Biochemist: The target is an internalin from Cellvibrionaceae, possibly just one domain of it. The site mixes leucines and a valine with amides, charged side chains and loop backbone. How does a helical minibinder cover the greasy parts without stranding polar groups away from water?

The target sequence: MAGACSYSVSVNDNVVYTPEPLFADYQIADDNLRRCIEQTIADKKITSASQLTFLNCSSAGIANLAGLERFDGLEELNLASNQLKTVAPLNKLTRLKTLVLRENQLMSVVPLLGLLKLVQLDLEKNSHLDCTDVNQLAMNMKETNAEILKPEQCR

The starting binder: MTEEEKAAAIERVEDEYQSMAQEKFELLEEELEAIQANPELSEAEKKRAKQEAIQQFLQYYLILIKELEREIREIEAAN

Predicted structure:
């Protein structure tokens, strides 16, 4: 249907206006992540993927980040309290400065190692992480005055 | 330099360093995959080899960050 990409706000039969169709050139596999992104795009009137610089999808039941790499303008990302085991797509989000991943089931920090702009990282309550790699990353971040909150088992 | 010129120069330098980091990170990923796929290594040997590779990458990462910070300070101090 030609109007399927349009959003409208109406009360009774008053269409105040249908906002311009937002972009749809992304594919998000996880329904919970997709809904969070779509809501954020609509709420902030974002018209292209690169304009999405802040995203809070905490406590959304997200288990899969496939497709998130499309939003390579992200600078602040909150994915706290989800069901994530891997965050491989995050290695493409090279503009990230603040990343909150607490309360997940992460198995590896390798996807985060190339994120040079990262200055704040929360890994608390990720009980499956290998502390050798976490502690080495933490030492590097301390040297650059960046902050990392380590999972409890790695303190 | 104007503040706008300084901001543009900083962004250009940050992008250059991020590109260098990304290239080295991709080499790390290839190395980790090769270690995992090596049938001549026990699981303990694979774990140790992966940790060594990650440590070497993080040493390189720290060098890049320190150099980037130095270049940014020079740009910020320019007249």
């Amino acid at each position: 249907m030609a109007g399927a990409c349009s959003y409208s706000v109406s009360v009774n039969d008053n269409v105040v206006y249908t906002p311009e169709p937002l972009f749809a050139d992304y594919q998000i596999a996880d329904d919970n992540l997709r809904r969070c992104i779509e809501q954020t795009i609509a709420d902030k009137k974002i018209t292209s993927a690169s304009q999405l610089t802040f995203l809070n999808c905490s406590s959304a039941g997200i288990a899969n980040l496939a497709g998130l790499e499309r939003f390579d303008g992200l600078e602040e990302l909150n994915l706290a309290s989800n069901q994530l085991k891997t965050v491989a797509p995050l290695n493409k989000l090279t503009r990230l400065k603040t990343l909150v991943l607490r309360e997940n089931q992460l198995m590896s920090v390798v996807p985060l190692l190339g994120l040079l702009k990262l200055v704040q990282l929360d890994l608390e309550k990720n009980s499956h992480l290998d502390c050798t790699d976490v502690n080495q990353l933490a030492m590097n971040m301390k040297e650059t005055n960046a902050e990392i909150l380590k999972p409890e088992q790695c303190r | 330099m104007t503040e706008e010129e300084k901001a543009a120069a900083i962004e250009r330098v940050e992008d250059e360093y991020q590109s260098m980091a990304q290239e080295k990170f991709e080499l790390l990923e290839e190395e980790l995959e090769a270690i995992q796929a090596n049938p001549e290594l026990s699981e303990a040997e694979k774990k140790r080899a992966k940790q060594e590779a990650i440590q070497q990458f993080l040493q390189y990462y720290l060098i890049l960050i320190k150099e980037l910070e130095r270049e940014i300070r020079e740009i910020e101090a320019a007249n």

Structural biologist: All structures and binding effects here are computed, not measured. Binder helix 1 starts with Q18 against the target loop around L116, and F25 by the target's V110 and L113. Helix 2 lays I54, F57 and L58 around that same L113 and continues toward the target's T144. Residues numbered above 79 always belong to the target. Each variant is compared with the template, the best design so far.

Biochemist: Is the L58E+L62F variant a better binder than the starting template?

Structural biologist: No, it's predicted to be far poorer. Binder L58 rests against the target's L113 and Q136, and L62 against E143. The variant has no reliable docked arrangement, so its contacts are unknown. Burying a carboxylate at 58 could be costly, but the phenylalanine may also contribute.

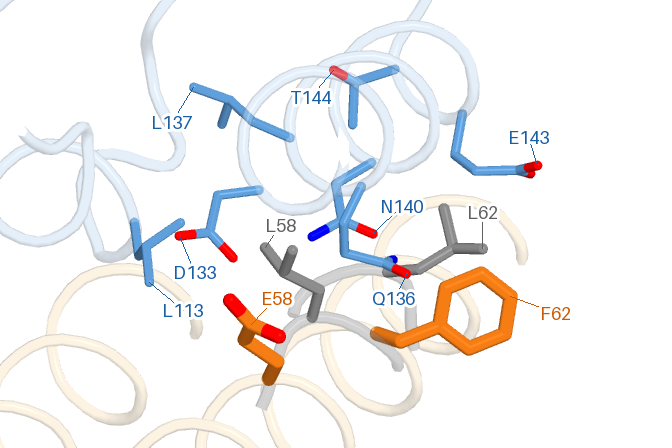
L58E+L62F near target L113, Q136, N140 and E143, with old side chains gray, new ones orange and target residues blue. Each close-up shows one of several predicted models, with close polar atoms joined by dashes; some don't hold up in repeat predictions, and the text doesn't count them.

Biochemist: Does E14I qualify as an improvement?

Structural biologist: It doesn't; predicted binding goes down. On helix 1, E14 only grazes the target's K117, whereas isoleucine settles against it. However, binder I54 loses target L113 and F57 loses G114. Removing an acid near a lysine might hurt, though the contacts give no clear cause.

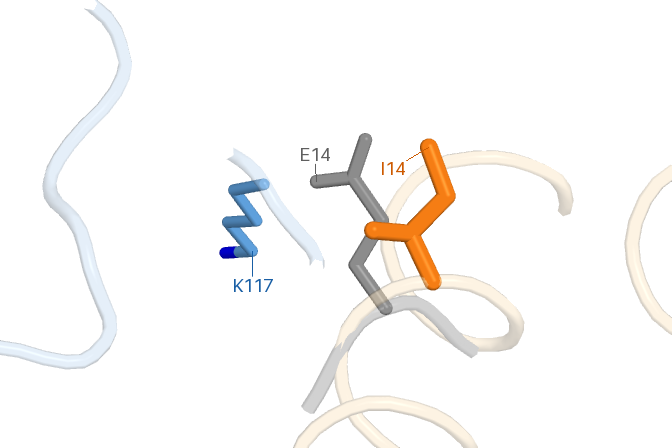
E14I beside target K117.

Biochemist: Would you label Q51R+I54N beneficial, detrimental or neutral?

Structural biologist: Severely detrimental, by prediction, with no dependable placement on the target. In the template, Q51 meets target T132, while I54 covers V110, L113 and D133. Asparagine is probably a poor cover for those aliphatic residues, but the arginine's share is unresolved.

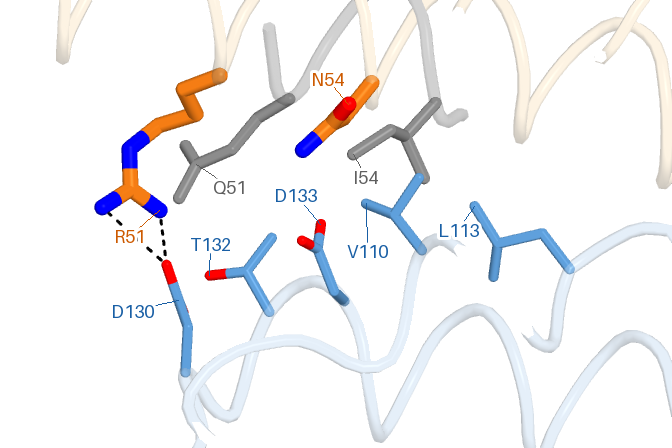
Q51R+I54N with target V110, L113, D130, T132 and D133.

Biochemist: Would you expect E26D+F57W to destabilise the complex?

Structural biologist: Yes, it's likely destabilised. Either acid at binder position 26 merely brushes target K92. F57 lies against target L113 and G114; tryptophan keeps L113 and hydrogen-bonds to its backbone, but binder I54 and L58 both lose that leucine. The larger ring may displace its neighbours.

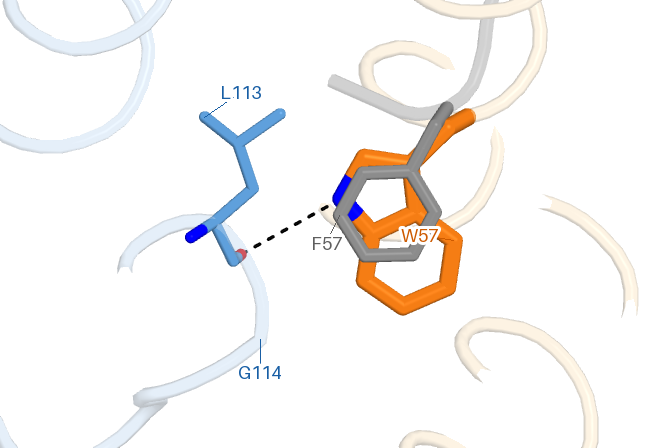
F57W beside target L113 and G114.

Biochemist: How does Y17F+L62Q affect the favourability of binding?

Structural biologist: The computed favourability falls sharply, and no convincing complex emerges. Binder Y17 has only a glancing contact with target L116, and L62 rests against E143. Those modest contacts don't explain so large a loss from removing a hydroxyl and making a leucine polar.

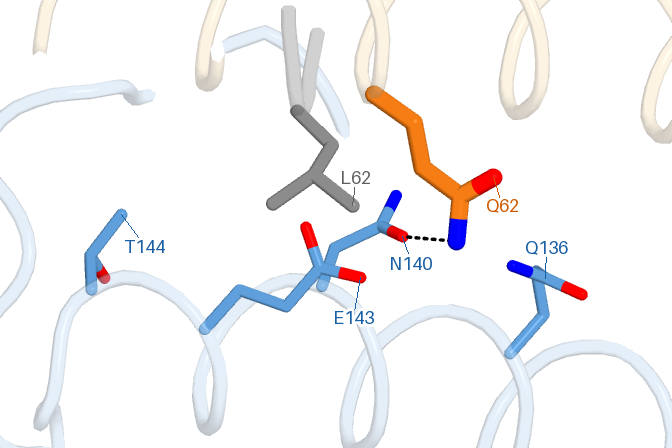
L62Q near target Q136, N140, E143 and T144.

Biochemist: Does E14R+E29L impair binding?

Structural biologist: No, predicted binding is about level, so the template stays. Arginine at 14 finds no steady partner. At 29, leucine gives up the hydrogen bond to target N91 and only skims N91 and V110. Binder Q18 gains a bond to the target's K117 backbone, which may offset the loss.

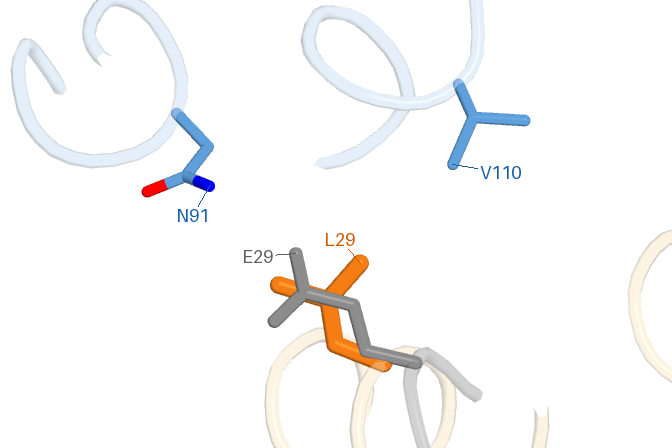
E29L beside target N91 and V110.

Biochemist: Does F25H+E69M make a better binder?

Structural biologist: Yes, it's predicted to be better, and it becomes the template. F25 sits against target N91, V110, P111 and L113. Histidine keeps a ring there, reaches G114 and hydrogen-bonds to the V110 backbone. On helix 2, methionine rests against target T144, which E69 hardly reached. Binder Q22 and Y61 also gain bonds to the target backbone. Either mutation could be responsible.

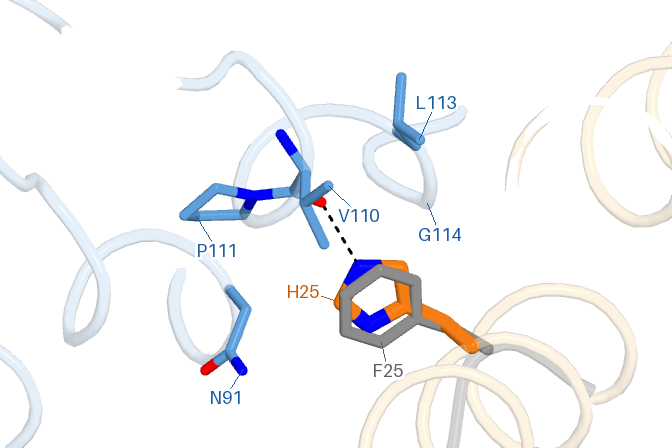
F25H among target N91, V110, P111, L113 and G114.

Biochemist: Does Q18L count as a gain?

Structural biologist: It doesn't; predicted binding drops steeply. Binder Q18 touches target T94 and L116 while hydrogen-bonding to the backbone of G114 and L116. Leucine preserves the touching but cannot make the bonds, and binder Q22 loses its bond to target N91 too. With only one mutation, I infer that the loop needs a polar partner here.

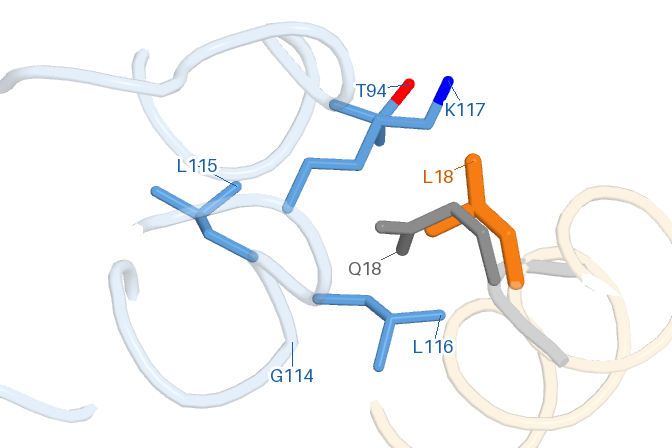
Q18L with target T94 and the loop from G114 to K117.

Biochemist: Which label fits D15F+L68P?

Structural biologist: Detrimental, in the prediction. Binder D15 loses its salt bridge to target K117, position 68 loses L116, and neither replacement finds a lasting contact. Binder E14 takes over the bridge, so the proline may matter more: it lacks the backbone NH that helix 2 would normally use.

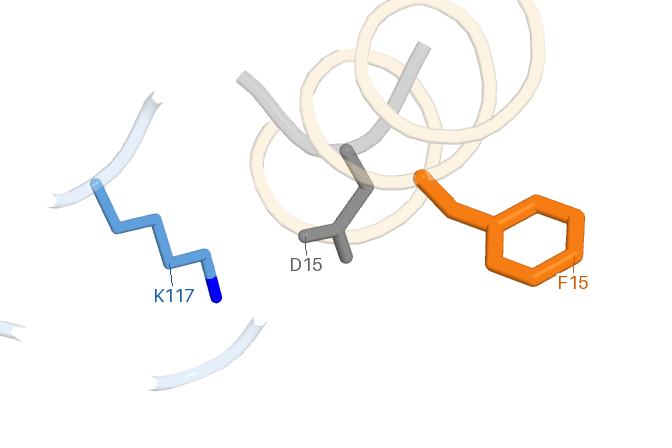
D15F beside target K117.

Biochemist: Should Y17W+I65T destabilise the complex?

Structural biologist: Yes, the modelled complex is much less stable. Tryptophan at 17 remains at the fringe of target L116. Binder I65 spans target N140, E143 and T144, whereas the smaller, more polar threonine reaches only E143. Lost coverage is plausible, but both variants that alter Y17 fare very badly, so it remains a suspect.

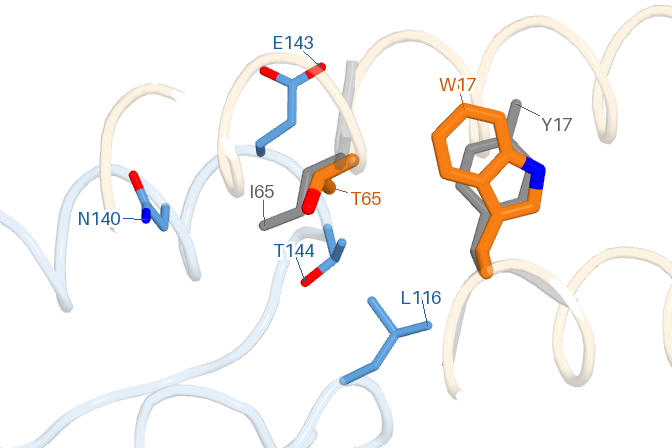
Y17W+I65T with target L116, N140, E143 and T144.

Biochemist: What does E26R+L62Q do to the favourability of binding?

Structural biologist: It's essentially unaffected in the prediction, so neither mutation is kept. Arginine at 26 loses a faint contact with target K92, and glutamine at 62 pulls back from N140 and E143. That tolerance points toward Y17F in the earlier L62Q pairing, although the template has since changed.

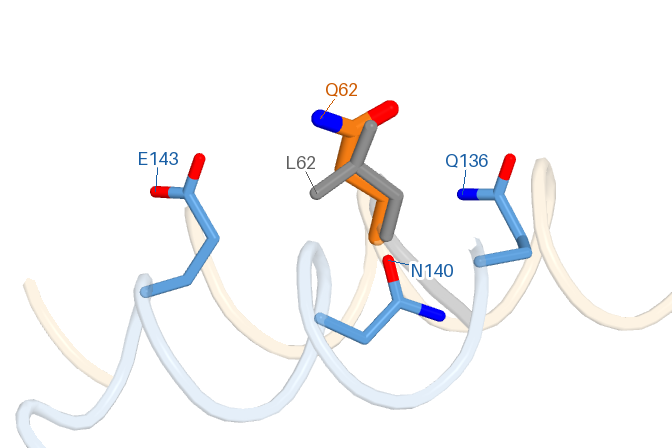
L62Q beside target Q136, N140 and E143.

Biochemist: Is binding impaired by Y61N?

Structural biologist: No, predicted binding improves, making this the template. On helix 2, Y61 lies across target G114, L116 and N140 and hydrogen-bonds to the L116 backbone. Asparagine bonds to the L113 backbone instead. Binder A21 and I65 now reach target L116, and F57 reaches G114. A slimmer polar side chain seems to satisfy the backbone while letting its neighbours close in.

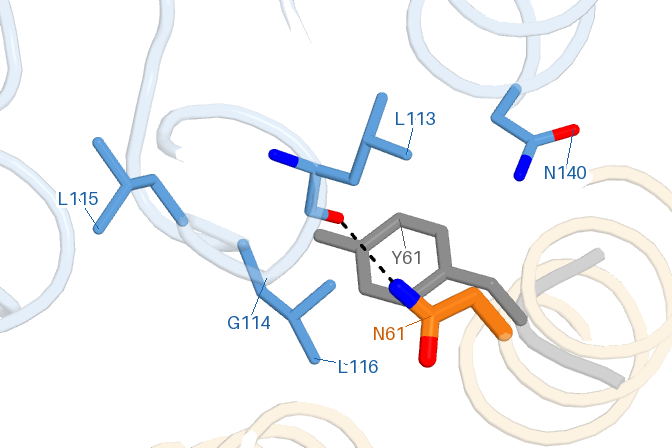
Y61N with target L113, G114, L115, L116 and N140.

Biochemist: Is N61R+M69N better than that template?

Structural biologist: Yes, it's the better binder by prediction, and both mutations carry forward. Arginine keeps the bond to the target's L113 backbone and adds bonds to the L115 backbone and to N140, as suits a long side chain tipped with hydrogen-bond donors. M69 has only marginal contact by now, and asparagine has nothing steady. Binder E14 also replaces D15 as the partner of target K117. Arginine looks the likelier contributor, but it isn't isolated.

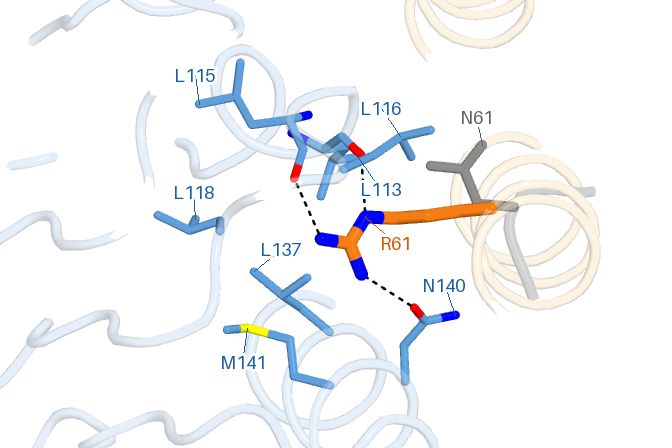
N61R near target L113, L115, L116 and N140.

Biochemist: Does Q18L+R61F qualify as an improvement?

Structural biologist: It doesn't; computed binding falls a long way. Leucine at 18 touches target T94, R95, L116 and K117, and phenylalanine at 61 covers G114 through L116, but both side chains forfeit their hydrogen bonds. Nonpolar contact apparently cannot replace them. Q18L is already very damaging alone, so the cost of R61F is uncertain.

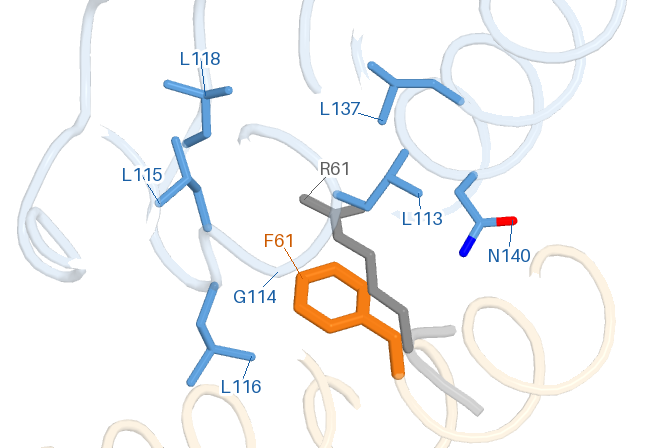
R61F near target L113, G114, L115, L116 and N140.

Biochemist: Is Q18W+Q51L beneficial, detrimental or neutral?

Structural biologist: It's predicted to be detrimental. Tryptophan lies against target T94, L116 and K117 without glutamine's backbone bonds. Leucine at 51 keeps target T132 and adds Q136, but gives up a hydrogen bond to D130. Both trade polar pairing for surface contact, and the loss fits what Q18L suggests.

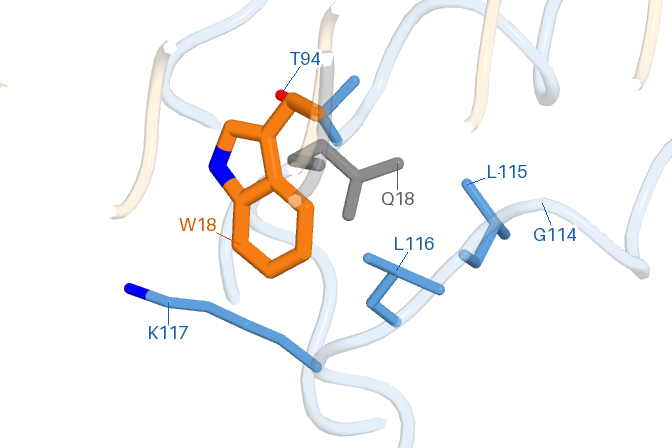
Q18W with target T94 and the loop from G114 to K117.

Biochemist: Would H25W+L62K destabilise the complex?

Structural biologist: No, stability likely stays about the same, and the template stands. Tryptophan's ring NH can donate as histidine's does, and the bond to the target's V110 backbone survives, with added contact at N91 and P111. Lysine at 62 forms a salt bridge with target E143, but binder K66 loses its own, while Q22 and E29 lose their bonds to target N91. Gains and losses may cancel.

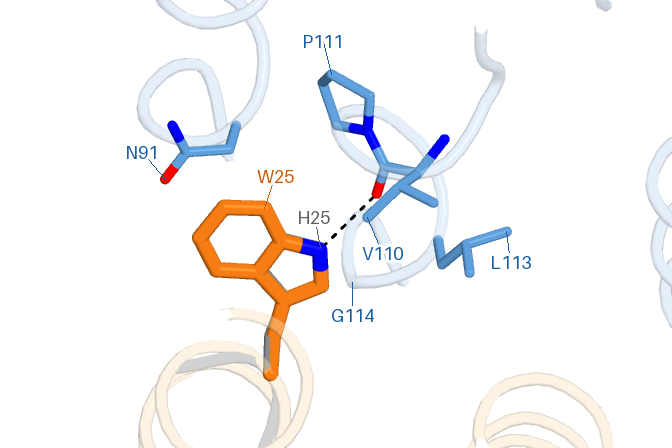
H25W among target N91, V110, P111, L113 and G114.

Biochemist: How is the favourability of binding affected by L32A+F57S?

Structural biologist: It's predicted to go down. Alanine no longer reaches target V110, and serine retains only a trace of F57's contact with L113, losing G114. Binder H25 also loses its bond to the V110 backbone. Shrinking both side chains probably leaves this hydrophobic patch poorly covered.

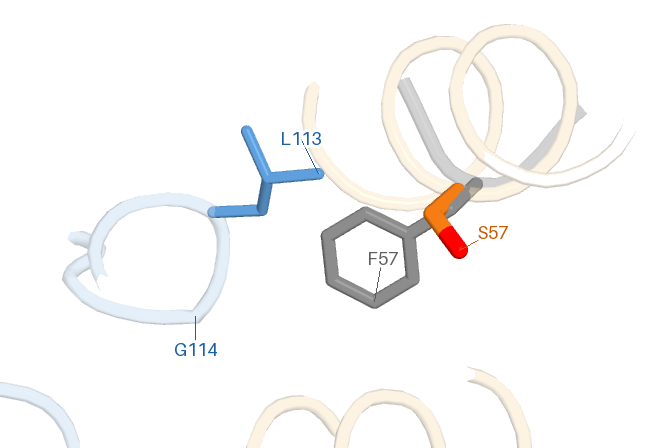
F57S beside target L113 and G114.

Biochemist: Which design comes out best overall?

Structural biologist: The one carrying F25H+Y61R+E69N relative to the start. It is predicted to bind far better, with a confidently modelled interface.

Its sequence: MTEEEKAAAIERVEDEYQSMAQEKHELLEEELEAIQANPELSEAEKKRAKQEAIQQFLQYRLILIKELNREIREIEAAN

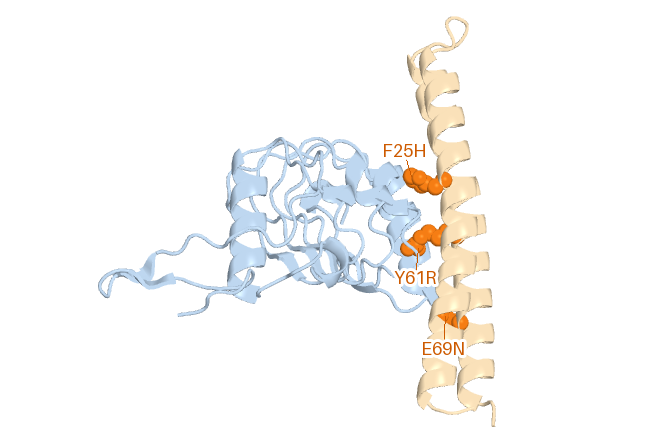
The final complex, with the target pale blue, the binder pale orange and side chains that differ from the start as orange spheres.

Biochemist: So what does this target want from a binder?

Structural biologist: The predictions favor hydrogen bonds to the target backbone from V110 to L116, surrounded by hydrophobic contact. The firmest evidence comes from single mutations: keep glutamine at binder position 18, and prefer a slim polar side chain to tyrosine at 61, where the best design has arginine. At 25, a ring that can donate a hydrogen bond appears suitable.

Paired mutations suggest keeping binder L32, I54, F57 and L58 around the target's V110, L113 and L137, and I65 against L116 and T144, with phenylalanine preferred to a larger or smaller residue at 57. At the rim, they favor binder acids near target R95 and K117, while positions 26, 29 and 62 seem more forgiving. Avoid greasy replacements for the backbone-bonding residues, polar substitutions at 54 and 58, and proline in helix 2, and treat Y17 cautiously despite its slight contact.